Scientist: The target is a YqcC-like domain-containing protein from Colwelliaceae: MMIKTDPEHISTLLADLAFELKSLNLWQIPQPSAAELSSNAPFCCDTLAFGQWLQFIFIPKITMMIHQQQSLPTKISLTPMAEEAFTHLSTSAKPLIDVIQKIDKALAEKVSKGE

The starting design is a minibinder: PPADEFYRLYRSLPKKAQDVVLNMVRIVLRRRGRKPSSDDSENIRRVLSNEEIRRFFIRFLREHRDAFQGDDDEEVMELVADFIRSFRSFLRSR

The two are predicted to dock like this:
């Protein structure tokens, strides 16, 4: 029973995130173009929907950082953006929002082991 | 006119920050039950046509001007989250 968040917990939450995106038909088969994925705008806000950003940028980046034992981001707030982006799904999005809230909380907590 | 202050602040921002502001404009429109247009100039005009929202937006830009200069994606995401929370609070307090 971990009192503090660890990389395995984050990995589990990322798998849950992918599952919930698929459950809502937000997991897209055609990958966005290389140009769209390489946007210079922050979090590709000019070329990607938030669900696409989660699928094609956020999940792979955090997964890679975990595998390479890199420090994870600690100042990230996905929940307000998710609530805004998925408003049209109403209560159907609740499990997705719940997972995203858990990710925000887990990333905001310091790892007590210092790395 | 009060809209001129918004455009002055907006035009003074680097391109990345302008893109963030355009995203915020789209958020406001969606919150008001409107579908944003592909024409961002129109989206801005629609948001600024409401005096209370225009004043809120200008205040937010002024109060966070240093944050709009940042390049860090994490800080920008936090800025957008702050905007969403502040706008929700503004709507409730009217």
């Amino acid at each position: 029973m971990m009192i503090k968040t660890d990389p395995e917990h984050i990995s589990t939450l990322l798998a849950d995130l992918a599952f919930e995106l698929k459950s809502l038909n937000l997991w897209q088969i055609p990958q966005p173009s290389a140009a769209e994925l390489s946007s210079n705008a922050p979090f590709c806000c000019d070329t990607l929907a938030f669900g696409q950003w989660l699928q094609f940028i956020f999940i792979p980046k955090i997964t890679m950082m975990i595998h390479q034992q890199q420090s994870l981001p600690t100042k990230i707030s996905l929940t307000p953006m998710a609530e805004e982006a998925f408003t049209h799904l109403s209560t159907s999005a609740k499990p997705l929002i719940d997972v995203i809230q858990k990710i925000d909380k887990a990333l905001a907590e310091k790892v007590s082991k210092g790395e | 006119p009060p809209a001129d202050e918004f455009y002055r602040l907006y035009r003074s921002l680097p391109k990345k920050a302008q893109d963030v502001v355009l995203n915020m404009v789209r958020i406001v429109l969606r919150r008001r039950g409107r579908k944003p247009s592909s024409d961002d100039s129109e989206n801005i005009r629609r948001v600024l046509s409401n005096e209370e929202i225009r004043r809120f937006f200008i205040r937010f830009l002024r109060e966070h001007r240093d944050a709009f200069q940042g390049d860090d994606d994490e800080e920008v995401m936090e800025l957008v989250a702050d905007f969403i929370r502040s706008f929700r609070s503004f709507l409730r307090s009217r």

How does it sit?

Colleague: All structures and binding effects here are computed predictions, not measurements. Binder helix 2 lies along the target's Asn40–Asp46 loop and reaches target Glu84 with Ile27 and Arg31. On binder helix 5, Met77 nestles among target Phe43, Trp53, Ile76, Leu78 and Met81. Further along, binder Ile84 rests on target Pro80, Met81 and Glu84, and binder Arg88 pairs with target Glu83.

Scientist: What's the verdict on mutating the binder with Asn23His, Arg31His, Ile84Thr and Arg88Ile?

Colleague: Unfavorable: weaker predicted binding. No reliable pose emerges, so the new contacts are unknown. Losing both arginines removes the salt bridges to target Glu83 and Glu84, a plausible cost.

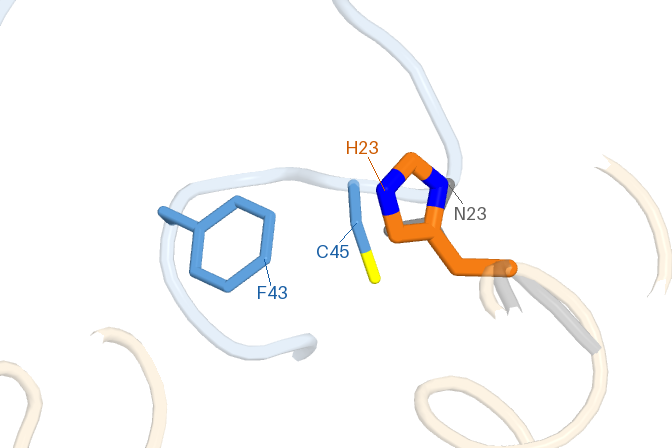
Asn23His on the earlier pose near target Phe43 and Cys45, with old side chains gray, new ones orange and target residues blue throughout the close-ups. In every panel, a dashed line is a polar contact in that particular model; the text follows the consensus of the predictions, so the two can differ.

Scientist: How do Asp19Trp, Val20Tyr, Arg31Lys and Glu78Tyr alter the interaction?

Colleague: It is predicted to diminish, with no dependable placement. Binder Asp19 and Val20 sit against target Ala41 and Pro42, and large rings might crowd that loop.

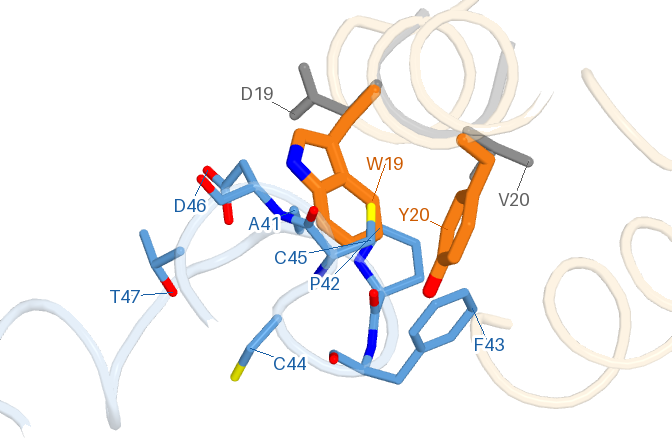
Asp19Trp and Val20Tyr on the earlier pose, beside target Ala41 through Thr47.

Scientist: Which direction does binding move with Val20Ile, Arg26Lys, Arg85Gly and Arg88Pro?

Colleague: Downward, in the prediction, and the pose is uncertain. Glycine and proline tend to destabilize helices, so helix 5 may suffer, and proline cannot keep the salt bridge to target Glu83.

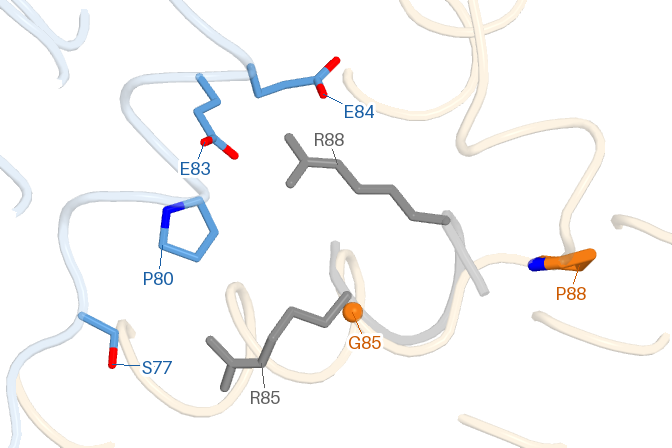
Arg88Pro and Arg85Gly on the earlier pose, near target Ser77, Pro80, Glu83 and Glu84.

Scientist: Do Asp73Lys and Glu74Ile reduce the binder's hold?

Colleague: No, the predicted hold is about the same, though the pose shifts. Binder Asp73 only grazed the target, whereas lysine hydrogen-bonds to the backbone of target Leu37 and Ser38. Isoleucine trades target Pro73 for Trp53, Phe58, Lys61 and Ile76. But binder Val20 and Val76 leave target Pro42, perhaps cancelling the gains. The starting design remains the baseline.

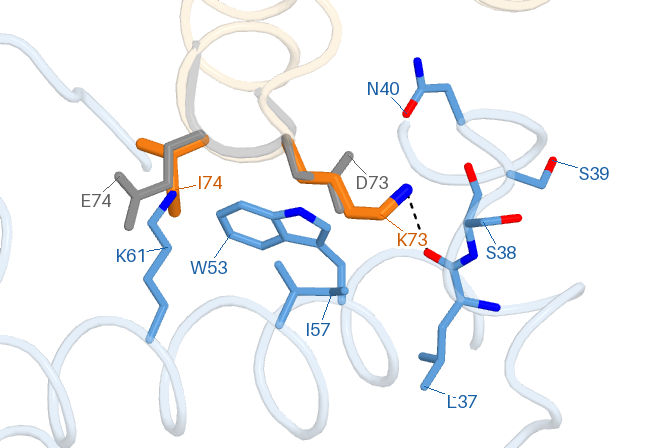
Glu74Ile and Asp73Lys, with the old binder laid onto the new pose, near target Leu37, Ser38, Trp53 and Lys61.

Scientist: Weaker or stronger with Asp19Glu, Arg31Lys, Asp73Ala and Glu74Lys?

Colleague: Weaker, by prediction, with no trustworthy pose. Glutamate keeps a negative charge at binder position 19, near target Asp46, and lysine may reach target Glu84 less well than arginine. Neither explanation is isolated.

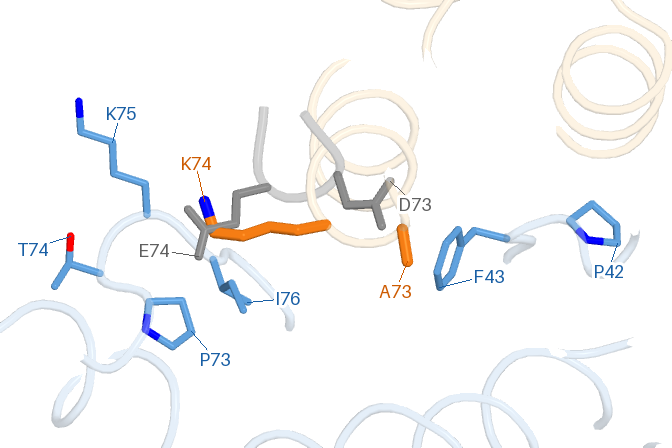
Glu74Lys and Asp73Ala near target Pro42, Phe43 and Pro73 through Ile76.

Scientist: What's the verdict on Ile84Leu with Arg85Val?

Colleague: Unfavorable: predicted binding weakens, and the placement is unresolved. Leucine branches differently and may fit less well over target Pro80 and Met81. Valine, replacing an arginine that hardly reached the target, is also a poor helix former.

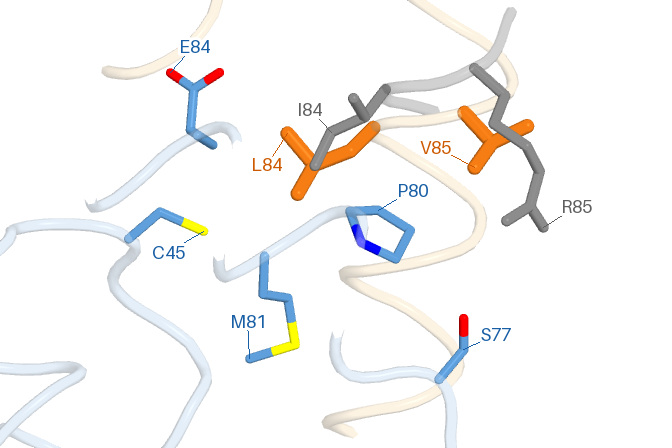
Ile84Leu and Arg85Val near target Ser77, Pro80, Met81 and Glu84.

Scientist: How do Glu74Val and Ile84Asn change the interaction?

Colleague: The modelled interaction is diminished, without a convincing pose. Binder Glu74 leaned on target Pro73. The likelier cost is polar asparagine facing the greasy target Pro80 and Met81, though the mutations come together.

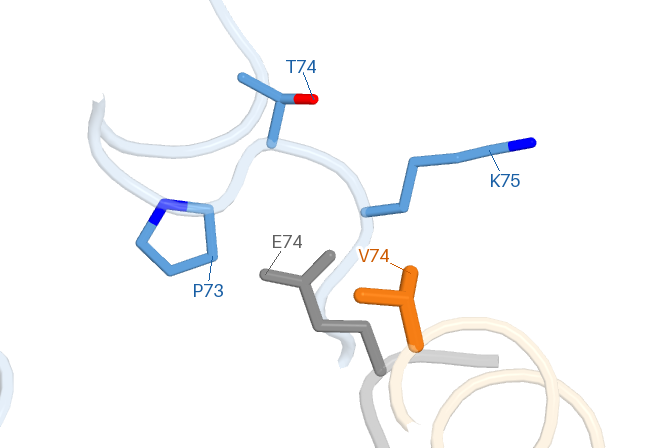
Glu74Val on the earlier pose, beside target Pro73, Thr74 and Lys75.

Scientist: Which way does binding go with Asp19Glu, Asp73Glu, Glu74Lys and Arg85Lys?

Colleague: Downward, as computed, and no pose is credible. Three mutations preserve charge, while Glu74Lys reverses it in the neighborhood of target Lys61 and Lys75. Repulsion is possible, but there are no new contacts to confirm it.

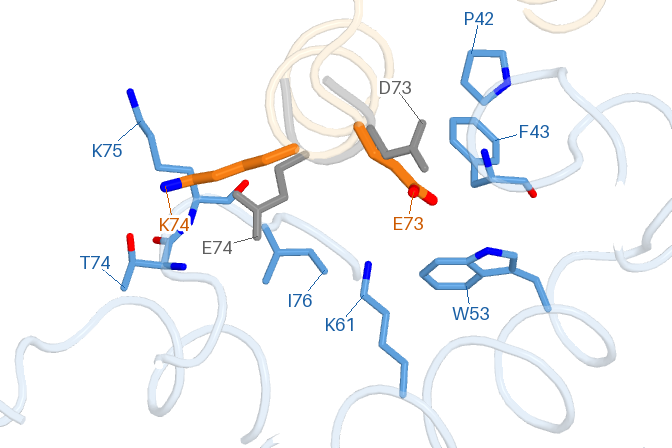
Glu74Lys and Asp73Glu on the earlier pose, near target Phe43, Trp53, Lys61 and Lys75.

Scientist: Do Asn23Phe and Met77Ile loosen the hold?

Colleague: No, the predicted hold becomes far firmer. Binder Asn23 touched only target Cys45, whereas phenylalanine also covers Phe43 and Met81. Isoleucine gives up target Ile76 but keeps Phe43, Trp53, Leu78 and Met81. Binder Asp73 now hydrogen-bonds to target Trp53 and the Phe43 backbone, while binder Ile84 leaves Met81. Better burial of this hydrophobic patch probably helps, though the credit is shared. This candidate becomes the baseline.

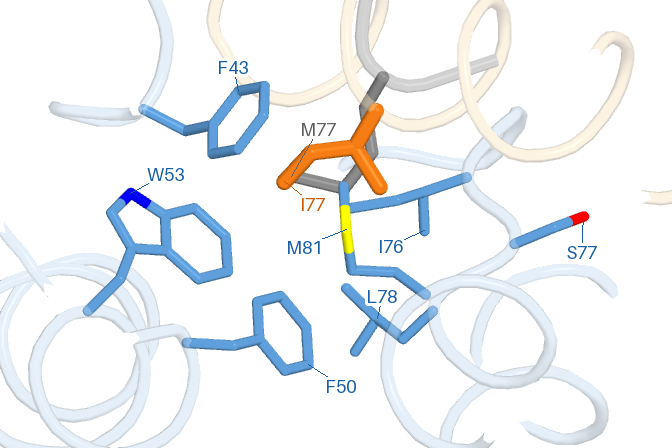
Met77Ile among target Phe43, Phe50, Trp53, Ile76, Leu78 and Met81.

Scientist: Weaker or stronger after adding Asp19Thr, Leu22Asn, Val76Ser and Arg85Leu?

Colleague: Stronger, the prediction says. Threonine keeps the contact with target Ala41 and removes a negative charge near target Asp46, while leucine settles onto target Pro80. Either could help. Serine retains target Pro42 and Phe43, and binder position 22 makes no lasting contact before or after. Although binder Glu78 loses hydrogen bonds to target Ser77, all four mutations enter the baseline.

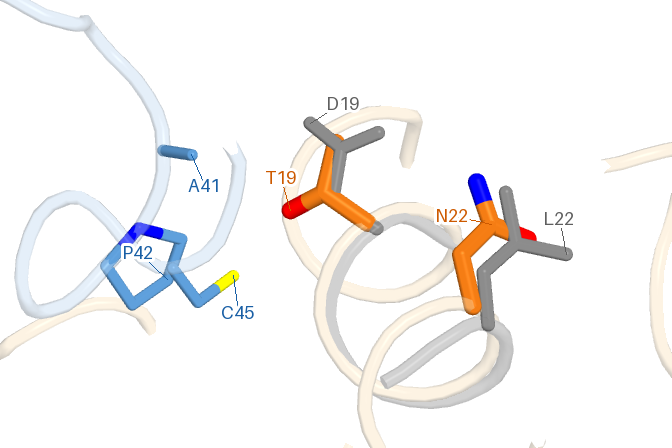
Asp19Thr and Leu22Asn near target Ala41, Pro42 and Cys45.

Scientist: What's the verdict on Thr19Asp, Val20Trp, Arg31Tyr and Asp72Val?

Colleague: Strongly unfavorable: much weaker predicted binding, with no settled pose. The candidate restores the acid near target Asp46, puts a bulky ring where valine met target Pro42, and removes a salt bridge to target Glu84. Any of these might contribute.

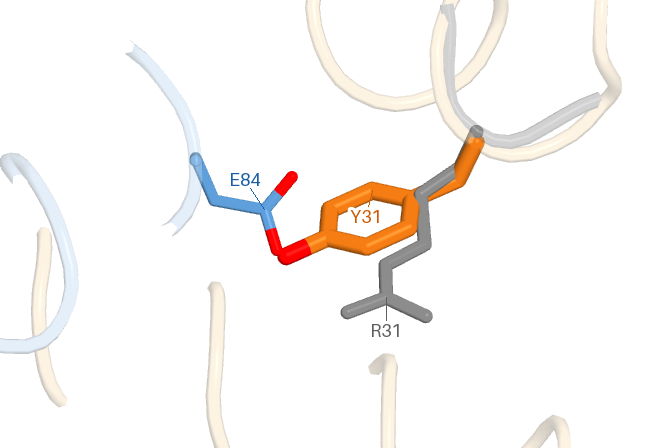
Arg31Tyr on the earlier pose, beside target Glu84.

Scientist: How do Arg26Phe and Asp73Ser affect the interaction?

Colleague: It is greatly diminished in the prediction. Binder Arg26 hydrogen-bonded to the target Cys45 backbone, and binder Asp73 to target Trp53 and the Phe43 backbone. Neither replacement keeps a steady contact, and binder Lys16 slips off target Pro42. New contacts elsewhere apparently fail to compensate.

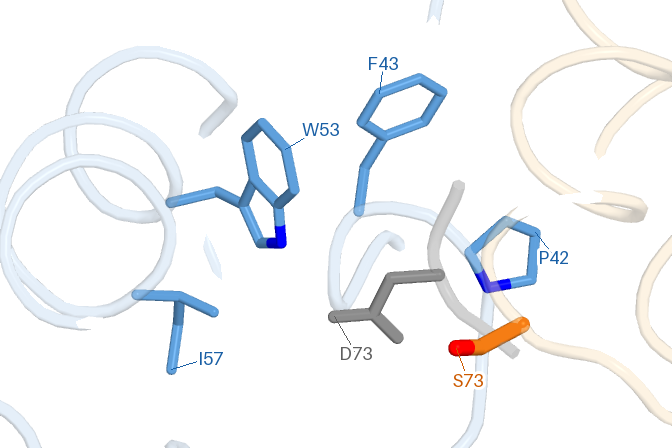
Asp73Ser near target Pro42, Phe43, Trp53 and Ile57.

Scientist: Which direction for Thr19Ala, Phe23Tyr, Asp71Thr and Asp73Trp?

Colleague: No real change is predicted. Tyrosine keeps phenylalanine's partners, while alanine and threonine merely brush the target loop. Tryptophan gives up aspartate's hydrogen bonds but spreads across target Phe43, Trp53, Phe58, Lys61, Pro73 and Ile76, and binder Glu74 loses its salt bridge to Lys61. Packing may be replacing polar contacts. The baseline stays.

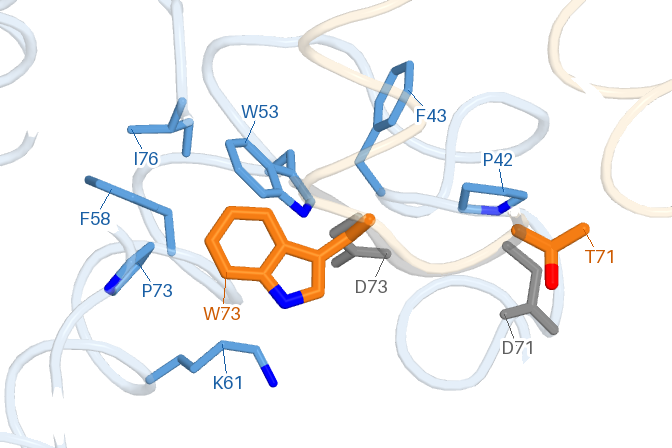
Asp73Trp and Asp71Thr near target Pro42, Phe43, Trp53, Phe58 and Lys61.

Scientist: Is the hold reduced by Arg26Asn, Asp73Val, Glu74Phe and Ser76Tyr?

Colleague: No, the predicted hold is essentially unaffected. The hydrogen bonds from binder positions 26 and 73 disappear, but valine still touches target Phe43, and tyrosine keeps serine's partners. Phenylalanine exchanges the salt bridge to target Lys61 for packing on target Trp53 and Phe58. So those polar contacts seem dispensable when nonpolar ones replace them. The baseline is unchanged.

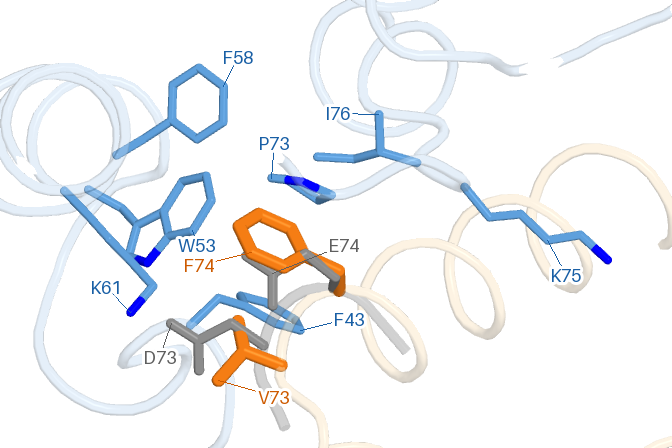
Glu74Phe and Asp73Val near target Phe43, Trp53, Phe58, Lys61 and Ile76.

Scientist: Weaker or stronger with Ile77Phe and Arg88Gln?

Colleague: Much weaker, as modelled. Phenylalanine adds target Phe50, Ile76 and Ser77 to isoleucine's partners, yet binder Asp73 loses target Phe43 and binder Glu74 loses its bridge to target Lys61. The ring may be too large. Glutamine also forfeits arginine's salt bridges to target Glu83 and Glu84, so either mutation could be responsible.

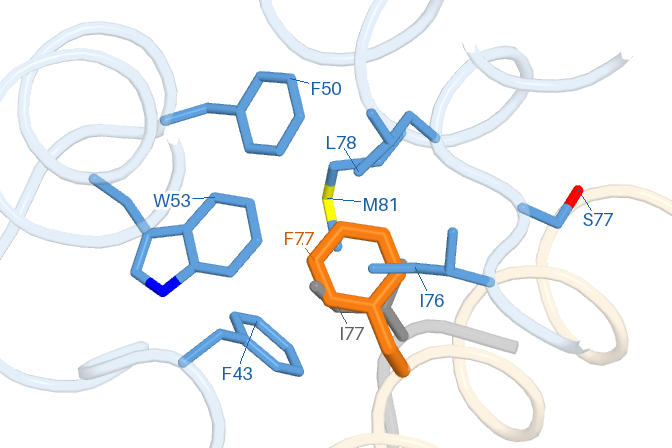
Ile77Phe among target Phe43, Phe50, Trp53, Ile76, Leu78 and Met81.

Scientist: What's the verdict on Val20Phe, Asp71Ile, Asp73Ala and Glu74Gln?

Colleague: Strongly unfavorable: predicted binding falls sharply. Phenylalanine reaches target Phe43 as well as Pro42, but isoleucine and alanine make no steady contact. Glutamine swaps the target Lys61 salt bridge for a hydrogen bond to the target Lys75 backbone. Binder Lys16 and Arg26 lose contacts with the target loop, and binder Ile77 leaves target Met81. This time, little packing seems to replace the lost polar contacts.

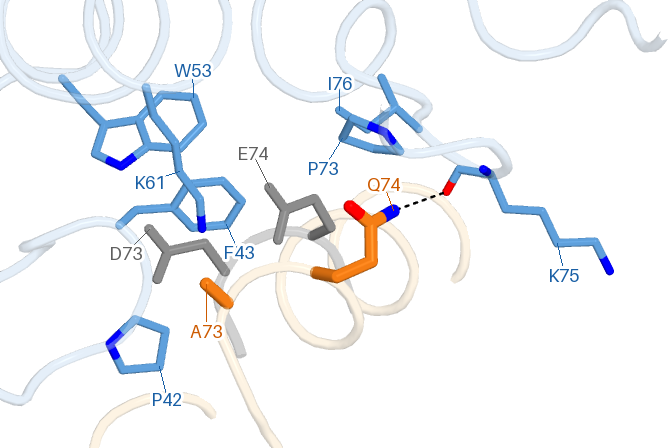
Glu74Gln and Asp73Ala near target Phe43, Trp53, Lys61 and Lys75.

Scientist: Which design comes out best overall?

Colleague: The baseline carrying Asp19Thr, Leu22Asn, Asn23Phe, Val76Ser, Met77Ile and Arg85Leu. It has a confidently modelled interface and is predicted to bind far better than the start: PPADEFYRLYRSLPKKAQTVVNFMVRIVLRRRGRKPSSDDSENIRRVLSNEEIRRFFIRFLREHRDAFQGDDDEESIELVADFILSFRSFLRSR

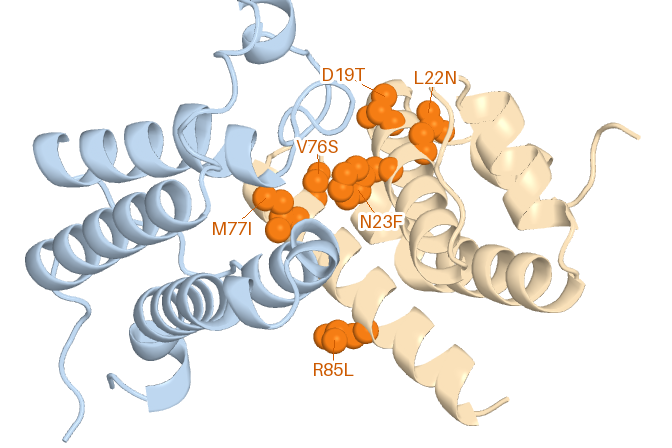
The final complex, with the target pale blue, the binder pale orange and side chains that differ from the start as orange spheres.

Scientist: What does this target want from a binder?

Colleague: The predictions favor a hydrophobic center over target Phe43, Trp53 and Met81: an aromatic ring at binder position 23, isoleucine at 77 and valine at 80. Beside it, they favor binder Ile84 and Leu85 on target Pro80, binder Arg31 and Arg88 facing the target's glutamates, and a small neutral residue at binder position 19.

At binder positions 73 and 74, the acids suit target Trp53 and Lys61, though nonpolar packing can serve about equally. The predictions discourage leaving position 73 without contacts, putting lysine at 74, enlarging 20, placing a ring at 77, or replacing Ile84, Arg31 or Arg88. Because mutations come in groups, each single-position preference remains an inference.